Swapping side chains in a nanobody against a DUF3805 protein

The target is a DUF3805 domain-containing protein from Gammaproteobacteria, possibly a single domain of it: MTTANHPLWTAHCPQDWVMETDEDSVLLYDPDNGVGTLEISCFCKEDGSTTAEELLDLAADTIASGARRMDVNLGGMDGLLFFYTEEGMAWKEWYLAAGSCIFFITYDCPEELEGAEDDELVEIIGSLKIK

The starting binder is a nanobody of 120 residues: QVKLQQSGGGLVQPGGSLRLSCAASESTSSILSNGWYRQAPGNQRELVATIYRGDHYMYADSVKGRFTISRDNAKNTVYLQMNNLEPGDTAVYYCNLRVRRSGGTKELYWGQGTQVTVSS

Modelled complex:
């Protein structure tokens, strides 16, 4: 029920989650009761809308790895969601088109806790708005 | 306790269409998501599509552009419109409903399953 505020975008997140800025990205997590970390990066071009081809180019390494994927629409943004497990951690990656911008979003948590924060993740990501 | 009643499956030829329905026994303002899963013999149950509170949605890559999930809140019913069906879509389809209760507890309900068969 609070606002995460970045120069390029805003999002709503649960009241107990904290926001940390790490250079060009934002980390969101619940320090007391949380299980994972959400990282949001945003890249914008001067003109033109983000194309599906641009999302695929950005995700090329993840596609090549064979990660399971889904086609998503979150907050009106079309894109891709990938899932994989690495070194005991469950990972999610989102590539979302937002007008002239791309959101690149990652989340990781211990593999045995996968899914525990999925509802919170969808609500945060679905609330993203470009300023 | 919410009960989910599924309907709409059956036998269809390749290229055909079916619409699956999943009706909840009562409404709740606490809905988090509705999902459709499928399980073919010898395989694990797989996610097909999900629609969330706020109308966010996801589709498995294998059904992209052919299947559409939708929800009618007035009827407490979620649908899966399946077009251009292929033999590989043959499976038992299950709907689910995720809700948040008073006190923050999350609950998951499953429908009984509906057979979809696409004959070659």
């Amino acid at each position: 029920m609070t606002t995460a505020n970045h120069p390029l975008w805003t999002a709503h997140c649960p009241q107990d989650w904290v926001m940390e800025t790490d250079e060009d990205s934002v980390l969101l997590y619940d320090p007391d009761n949380g299980v994972g970390t959400l990282e949001i990066s945003c890249f914008c071009k001067e003109d033109g809308s983000t194309t599906a081809e641009e999302l695929l180019d950005l995700a090329a390494d993840t596609i090549a790895s064979g990660a399971r994927r889904m086609d998503v629409n979150l907050g009106g943004m079309d894109g891709l969601l990938f899932f994989y497990t690495e070194e005991g951690m469950a990972w999610k990656e989102w590539y979302l088109a937002a007008g002239s911008c791309i959101f690149f979003i990652t989340y990781d948590c211990p593999e045995e806790l996968e899914g525990a924060e999925d509802d919170e993740l969808v609500e945060i990501i679905g609330s993203l708005k470009i300023k | 306790q919410v009960k989910l009643q599924q309907s709409g499956g059956g036998l269809v030829q390749p290229g055909g269409s079916l619409r699956l329905s999943c009706a909840a026994s009562e409404s709740t303002s606490s809905i988090l998501s509705n999902g459709w899963y499928r399980q073919a013999p010898g395989n694990q149950r797989e996610l097909v599509a999900t629609i969330y509170r706020g109308d966010h949605y996801m589709y498995a890559d294998s059904v992209k552009g052919r299947f559409t999930i939708s929800r009618d809140n007035a009827k407490n019913t979620v649908y899966l419109q399946m077009n251009n069906l292929e033999p590989g879509d043959t499976a038992v389809y299950y709907c689910n409903l995720r809700v948040r209760r008073s006190g923050g507890t999350k609950e998951l309900y499953w429908g009984q399953g509906t057979q979809v068969t696409v004959s070659s």

Residues are numbered sequentially along each chain, not by an antibody scheme. Every structure and binding effect here is computed rather than measured.

The site has two parts. One is a target strand running from Arg69 to Leu74, with Gly75 in the loop beyond and Leu81 nearby. The binder's CDR2 pairs with it backbone to backbone, while Met58 and framework Leu47 cover the target's Met70. The other is a helix bearing Asp119, Glu120, Val122 and Gly126, where positive CDR3 side chains meet the acidic residues. Each candidate is made from, and compared with, the best design so far, called the working design.

Do p.His56Ser, p.Tyr57Trp and p.Arg100Phe strengthen or weaken the complex? The binder's His56 lies against the target's Leu74, Val122 and Gly126 and hydrogen-bonds to the Gly75 backbone. Tyr57 pairs with target Asn73, and Arg100 forms a salt bridge with Glu120.

Result: They are predicted to strengthen it, and all three enter the working design. Ser56 keeps Leu74 and the Gly75 bond, Trp57 keeps the pairing and adds Val72, and Phe100 has no lasting contact. The broader tryptophan ring may cover the strand better, though no swap is tested alone.

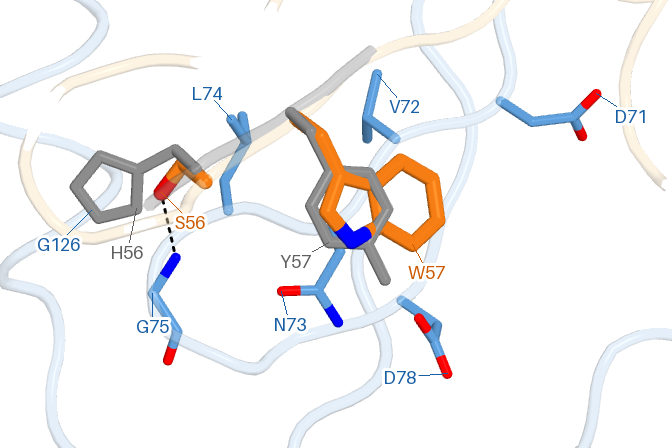
The binder's p.His56Ser and p.Tyr57Trp beside target Val72, Asn73, Leu74 and Gly75, with old side chains gray, new ones orange and target residues blue. Here and below, any dashes link polar atoms that lie close in one sampled model; the text follows the consensus of the predictions, so the two can differ.

In the model, do p.Thr28Val, p.Arg53Ser and p.Gly103Lys tighten or loosen the complex? Binder Arg53 in CDR2 bridges to target Glu123, while Thr28 in CDR1 and Gly103 in CDR3 have no regular partner.

Result: They loosen the modelled complex greatly, and are dropped. The nanobody can no longer be placed reliably. A lost salt bridge or altered loop shapes could be responsible, but there are no contacts to judge by.

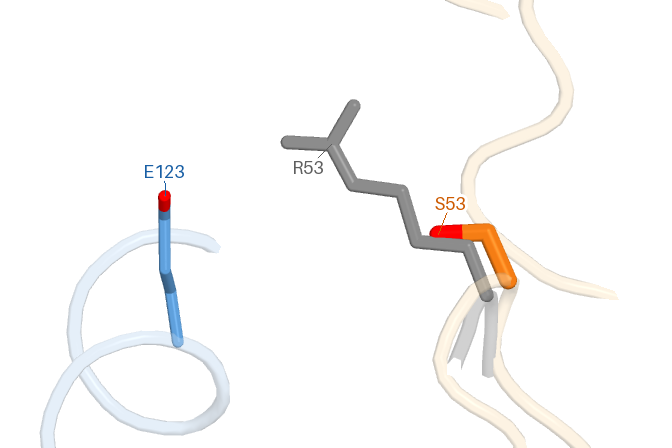
The binder's p.Arg53Ser with target Glu123.

Is binding preserved, improved or reduced following p.Ser56Gly and p.Trp57Tyr? Binder Ser56 holds target Leu74 and Gly75, and Trp57 covers Val72 and Asn73.

Result: Predicted binding is sharply reduced, so both swaps are discarded. Gly56 loses the hydrogen bond and only grazes the strand, while Tyr57 gives up Val72. Binder Tyr52 gains Leu74, but that apparently cannot make up for the looser hold on the strand.

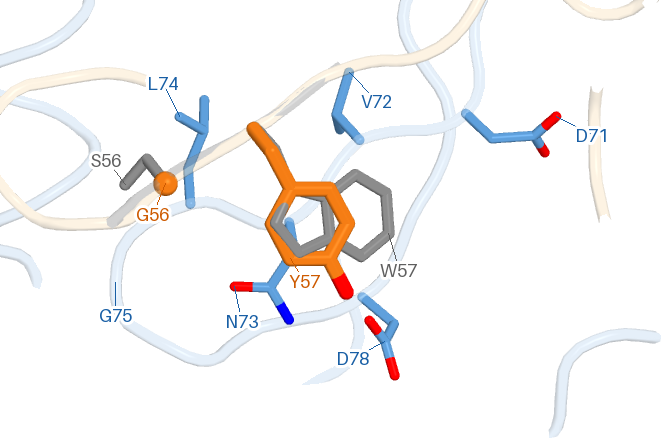
The binder's p.Trp57Tyr and p.Ser56Gly along target Asp71 to Gly75.

Do p.Arg53Val, p.Tyr59Asn and p.Arg98Lys strengthen or weaken the complex? Binder Arg53 and Arg98 form salt bridges with target Glu123 and Asp119 respectively, and Tyr59 pairs with the Asp71 backbone.

Result: They do neither to any clear degree in the prediction, and the working design stands. Asn59 keeps the backbone bond and Lys98 keeps the Asp119 bridge, although binder Lys64 now sits near the like-charged target Arg69. Val53 has no partner, which suggests the Glu123 bridge is dispensable and its loss alone does not explain the p.Arg53Ser candidate.

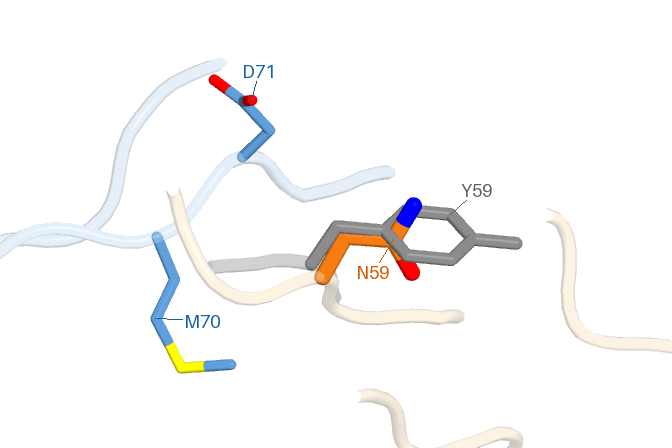
The binder's p.Tyr59Asn beside target Met70 and Asp71.

Do p.Ser56Asn, p.Tyr59Ile and p.Arg98Tyr tighten or loosen the modelled complex? Binder Ser56 bonds to target Gly75, Tyr59 to Asp71, and Arg98 to Asp119.

Result: They loosen it in the model, and none is kept. Asn56 retains its bond and adds Val122, Ile59 still pairs, and binder Lys106 gains a bond to the target's Ala116 backbone. Tyr98 only brushes Asp119, making the missing positive charge the likeliest cost.

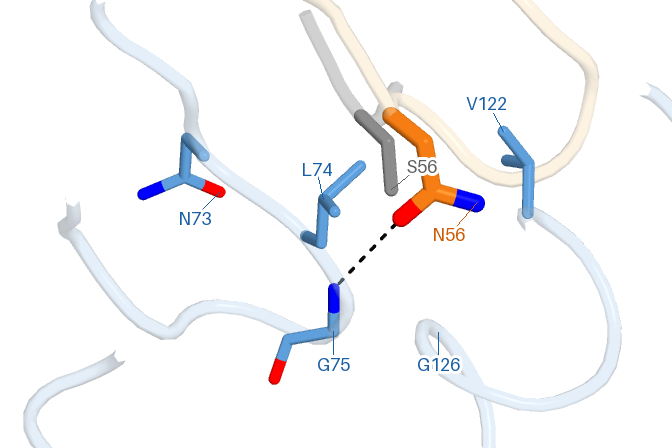
The binder's p.Ser56Asn near target Leu74, Gly75 and Val122.

Is binding preserved, improved or reduced after p.Leu32Ile, p.Tyr52Ser and p.Lys106Arg? Binder Leu32 in CDR1 now just reaches target Asp119, and Tyr52 rests on Val122. Lys106 lies against Asp119 and bridges to both it and Glu120.

Result: Computed binding is greatly reduced, and the candidate is set aside. Ile32 sits against Asp119 and Arg106 keeps both bridges, but Ser52 hardly reaches Val122. Taking the ring off that hydrophobic spot is the main suspect.

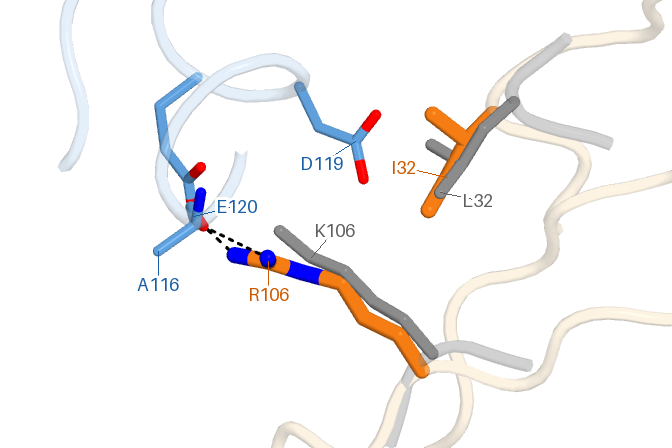
The binder's p.Lys106Arg and p.Leu32Ile near target Ala116, Asp119 and Glu120.

Do p.Leu32Ile and p.Gly54Asp strengthen or weaken the complex? Binder Leu32 grazes target Asp119, and Gly54 in CDR2 has no consistent contact.

Result: They strengthen the predicted complex, and both join the working design. Ile32 still only grazes Asp119 and Asp54 brushes Gly75, while binder Trp57 extends onto target Asp71. CDR2 may settle better against the strand, but such light contacts do not show which swap helps.

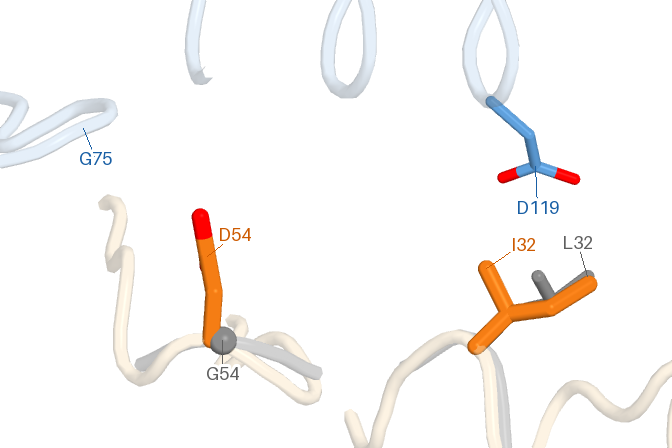
The binder's p.Leu32Ile and p.Gly54Asp with target Asp119 and Gly75.

In the model, do p.Tyr52Phe and p.Arg98Phe tighten or loosen the complex? Binder Tyr52 covers target Val122, and Arg98 bridges to Asp119.

Result: They loosen the modelled complex and are not adopted. Phe52 still covers Val122, whereas Phe98 lies against Asp119 with no charge to offer it. The lost bridge is the simpler explanation, though the tyrosine hydroxyl could matter too.

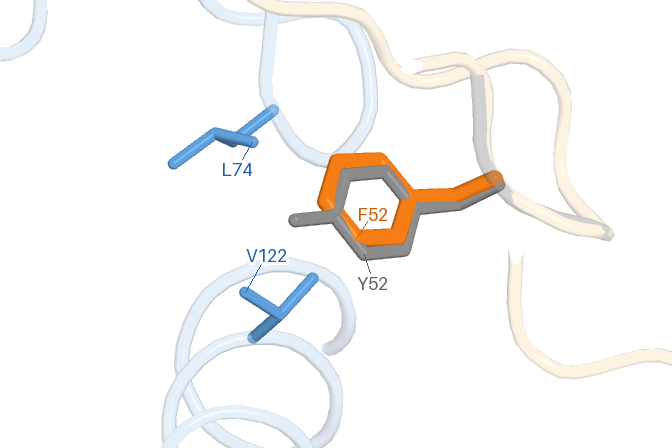
The binder's p.Tyr52Phe beside target Leu74 and Val122.

Is binding preserved, improved or reduced with p.Tyr59Asn and p.Arg98Trp? Binder Tyr59 pairs with target Asp71, and Arg98 holds Asp119.

Result: Predicted binding is reduced, leaving the working design unchanged. Asn59 keeps its pairing, again with binder Lys64 close to target Arg69. Trp98 loses contact, and binder Lys106 lets go of Glu120. Since Asn59 appeared in a neutral candidate, the aromatic at 98 is probably at fault.

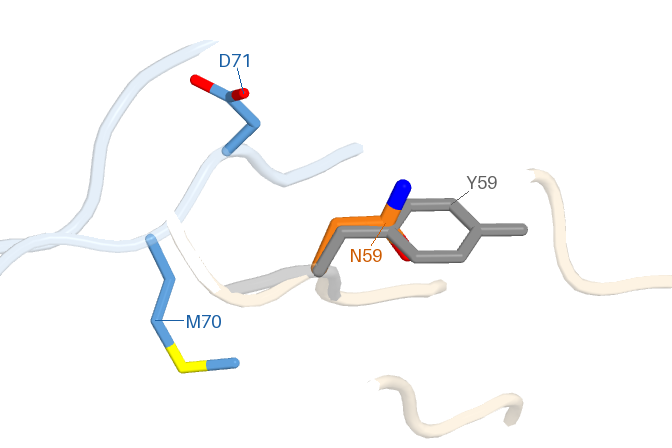
The binder's p.Tyr59Asn next to target Met70 and Asp71.

Do p.Asp54Lys and p.Ser56Ala strengthen or weaken the complex? Binder Asp54 skims target Gly75, while Ser56 bonds to that residue's backbone and touches Leu74.

Result: They are predicted to weaken it severely, and are rejected. No trustworthy binding arrangement emerges. Alanine, like glycine, has no side-chain group to bond with Gly75, but the charge reversal at 54 may contribute as well.

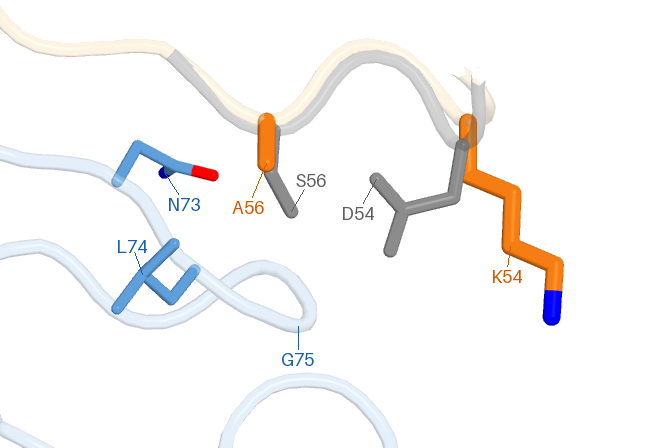
The binder's p.Ser56Ala and p.Asp54Lys near target Asn73, Leu74 and Gly75.

Does p.Leu108Asp tighten or loosen the modelled complex? Binder Leu108, in CDR3, makes no sustained contact with the target.

Result: It tightens the complex in the model and becomes part of the working design. Asp108 has no target partner either, so contacts do not explain the gain. An effect on the shape of CDR3 is one possibility.

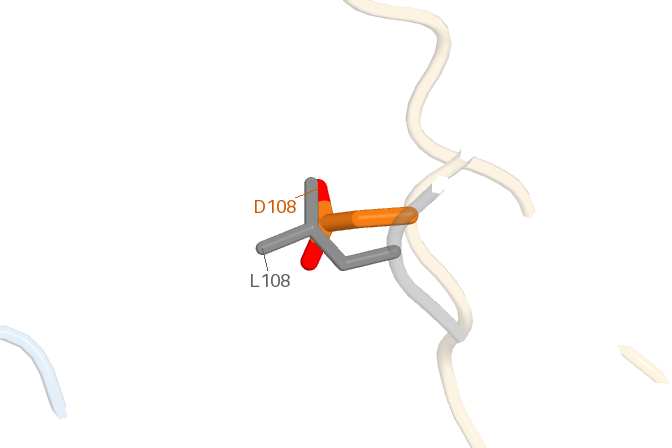
The binder's p.Leu108Asp, with no target residue close enough to draw.

Is binding preserved, improved or reduced following p.Asp54Asn, p.Tyr59Ile and p.Lys106Phe? Binder Asp54 lightly touches target Gly75 and Gly126, Tyr59 pairs with Asp71, and Lys106 bridges to Asp119 and Glu120.

Result: Expected binding is much reduced, and the swaps go no further. Asn54 skims the helix and Ile59 still pairs, but Phe106 loses both bridges and binder Trp57 slips off Asp71. Bridges from binder Arg53 to Glu123 and Lys64 to Asp71 return without rescuing it. The charge at 106 is probably the main loss.

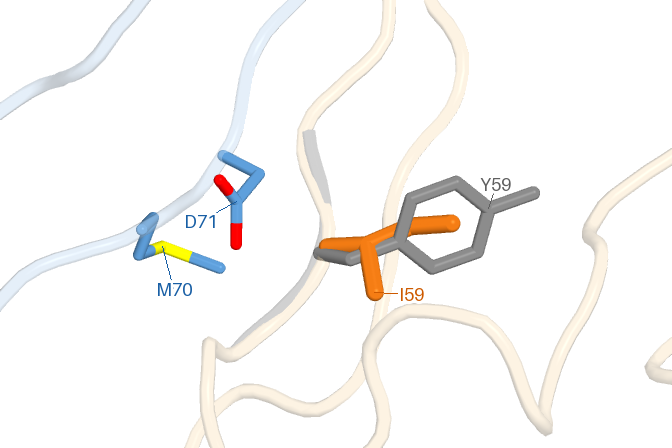
The binder's p.Tyr59Ile beside target Met70 and Asp71.

Do p.Ile32Asn and p.Tyr52Met strengthen or weaken the complex? In the current model, binder Ile32 sits against target Asp119 and Tyr52 against Val122.

Result: They weaken the predicted complex greatly and are left behind. Asn32 makes only glancing contact, while Met52 reaches both Leu74 and Val122. A flexible chain may be a poor substitute for a rigid ring, or position 32 may need its hydrophobic bulk.

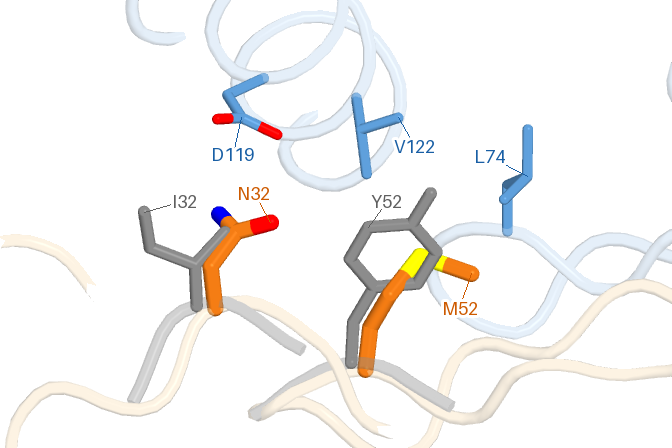
The binder's p.Tyr52Met and p.Ile32Asn with target Leu74, Asp119 and Val122.

In the model, does p.Trp57Ile tighten or loosen the complex? Binder Trp57 spans target Asp71, Val72 and Asn73, and pairs with the Asn73 backbone.

Result: It loosens the modelled complex drastically, so Trp57 stays. The binder's position becomes uncertain, and this time a single swap is responsible. Isoleucine is hydrophobic and suits strands, so what is missing is probably the broad, flat ring.

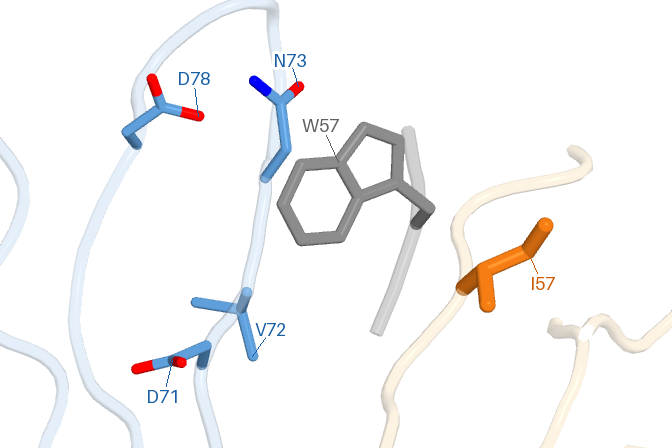
The binder's p.Trp57Ile by target Asp71, Val72, Asn73 and Asp78.

Is binding preserved, improved or reduced after p.Tyr52Lys and p.Arg98Lys? Binder Tyr52 rests on target Val122, and Arg98 lies against Asp119 in a salt bridge.

Result: Predicted binding is heavily reduced, and neither swap is retained. The model finds no dependable fit. Lys98 was tolerated in an earlier combination, which points to Lys52, a charge placed where a ring covered hydrophobic surface.

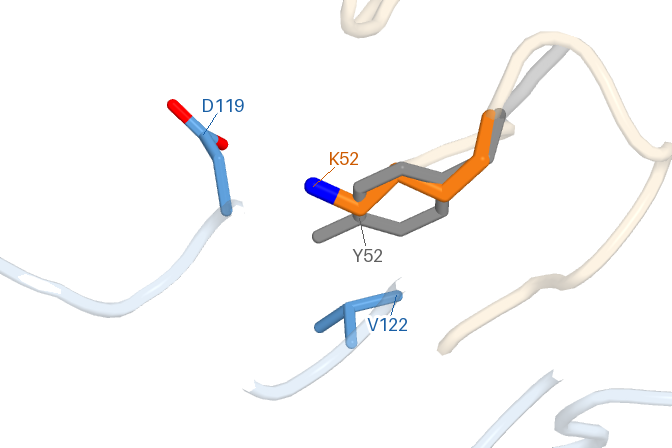
The binder's p.Tyr52Lys near target Asp119 and Val122.

Do p.Asp54Ser and p.Lys106Tyr strengthen or weaken the complex? Binder Asp54 brushes target Gly75 and Gly126, and Lys106 engages Asp119 and Glu120.

Result: They weaken the computed complex greatly and are dropped. Ser54 has no stable contact, and Tyr106 scarcely meets Asp119. The lost bridges again look responsible, although both candidates with an aromatic at 106 also remove Asp54.

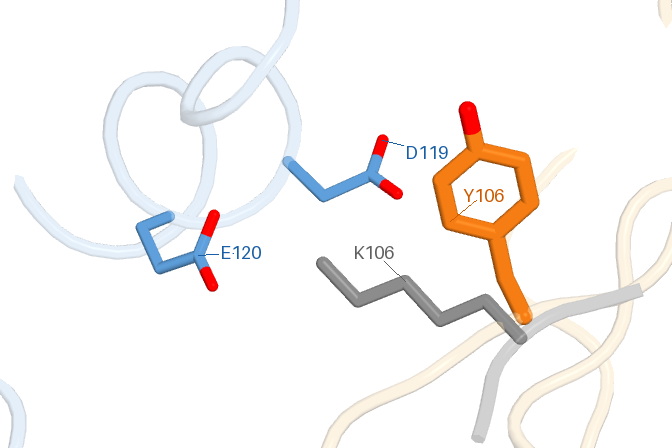
The binder's p.Lys106Tyr beside target Asp119 and Glu120.

The best design overall carries p.Leu32Ile, p.Gly54Asp, p.His56Ser, p.Tyr57Trp, p.Arg100Phe and p.Leu108Asp. Its interface is modelled with confidence, and it is predicted to bind far better than the start: QVKLQQSGGGLVQPGGSLRLSCAASESTSSIISNGWYRQAPGNQRELVATIYRDDSWMYADSVKGRFTISRDNAKNTVYLQMNNLEPGDTAVYYCNLRVFRSGGTKEDYWGQGTQVTVSS

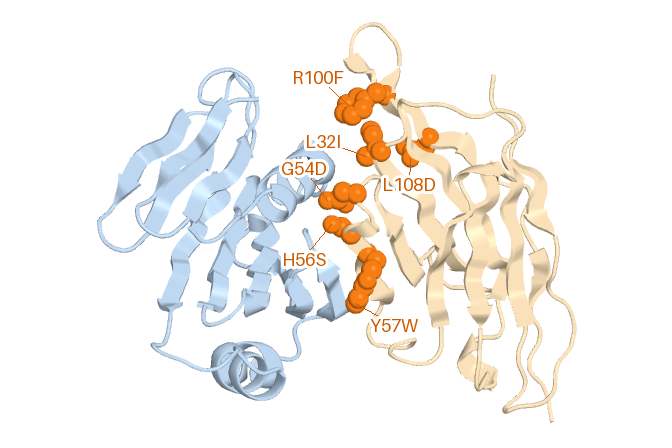
The final complex, with the target pale blue, the binder pale orange and the side chains that differ from the start as orange spheres.

So what does this target want? Along its strand, the predictions favor backbone pairing from binder positions 57 and 59, with a broad tryptophan at 57, the best-supported side-chain choice here. At 56 they favor a small hydrogen-bond donor, serine, facing the target's Gly75. The side chain at 59 seems less critical, though neither replacement appears in an improved candidate. The binder's Leu47 and Met58 cover hydrophobic surface around target Met70, and Asp61 bridges to Arg69, but none of these three is ever varied.

On the target's helix, the predictions favor a binder tyrosine at 52 over Val122, a hydrophobic residue such as isoleucine at 32, and positive charges at 98 and 106 facing Asp119 and Glu120. The salt bridges from binder positions 53 and 100 appear optional, and aspartates at 54 and 108 accompany gains that their own contacts do not explain. The predictions argue against aromatics at 98 or 106, glycine or alanine at 56, a non-aromatic residue at 52, and shrinking Trp57. Apart from the last, those warnings come from combined swaps and remain inferences.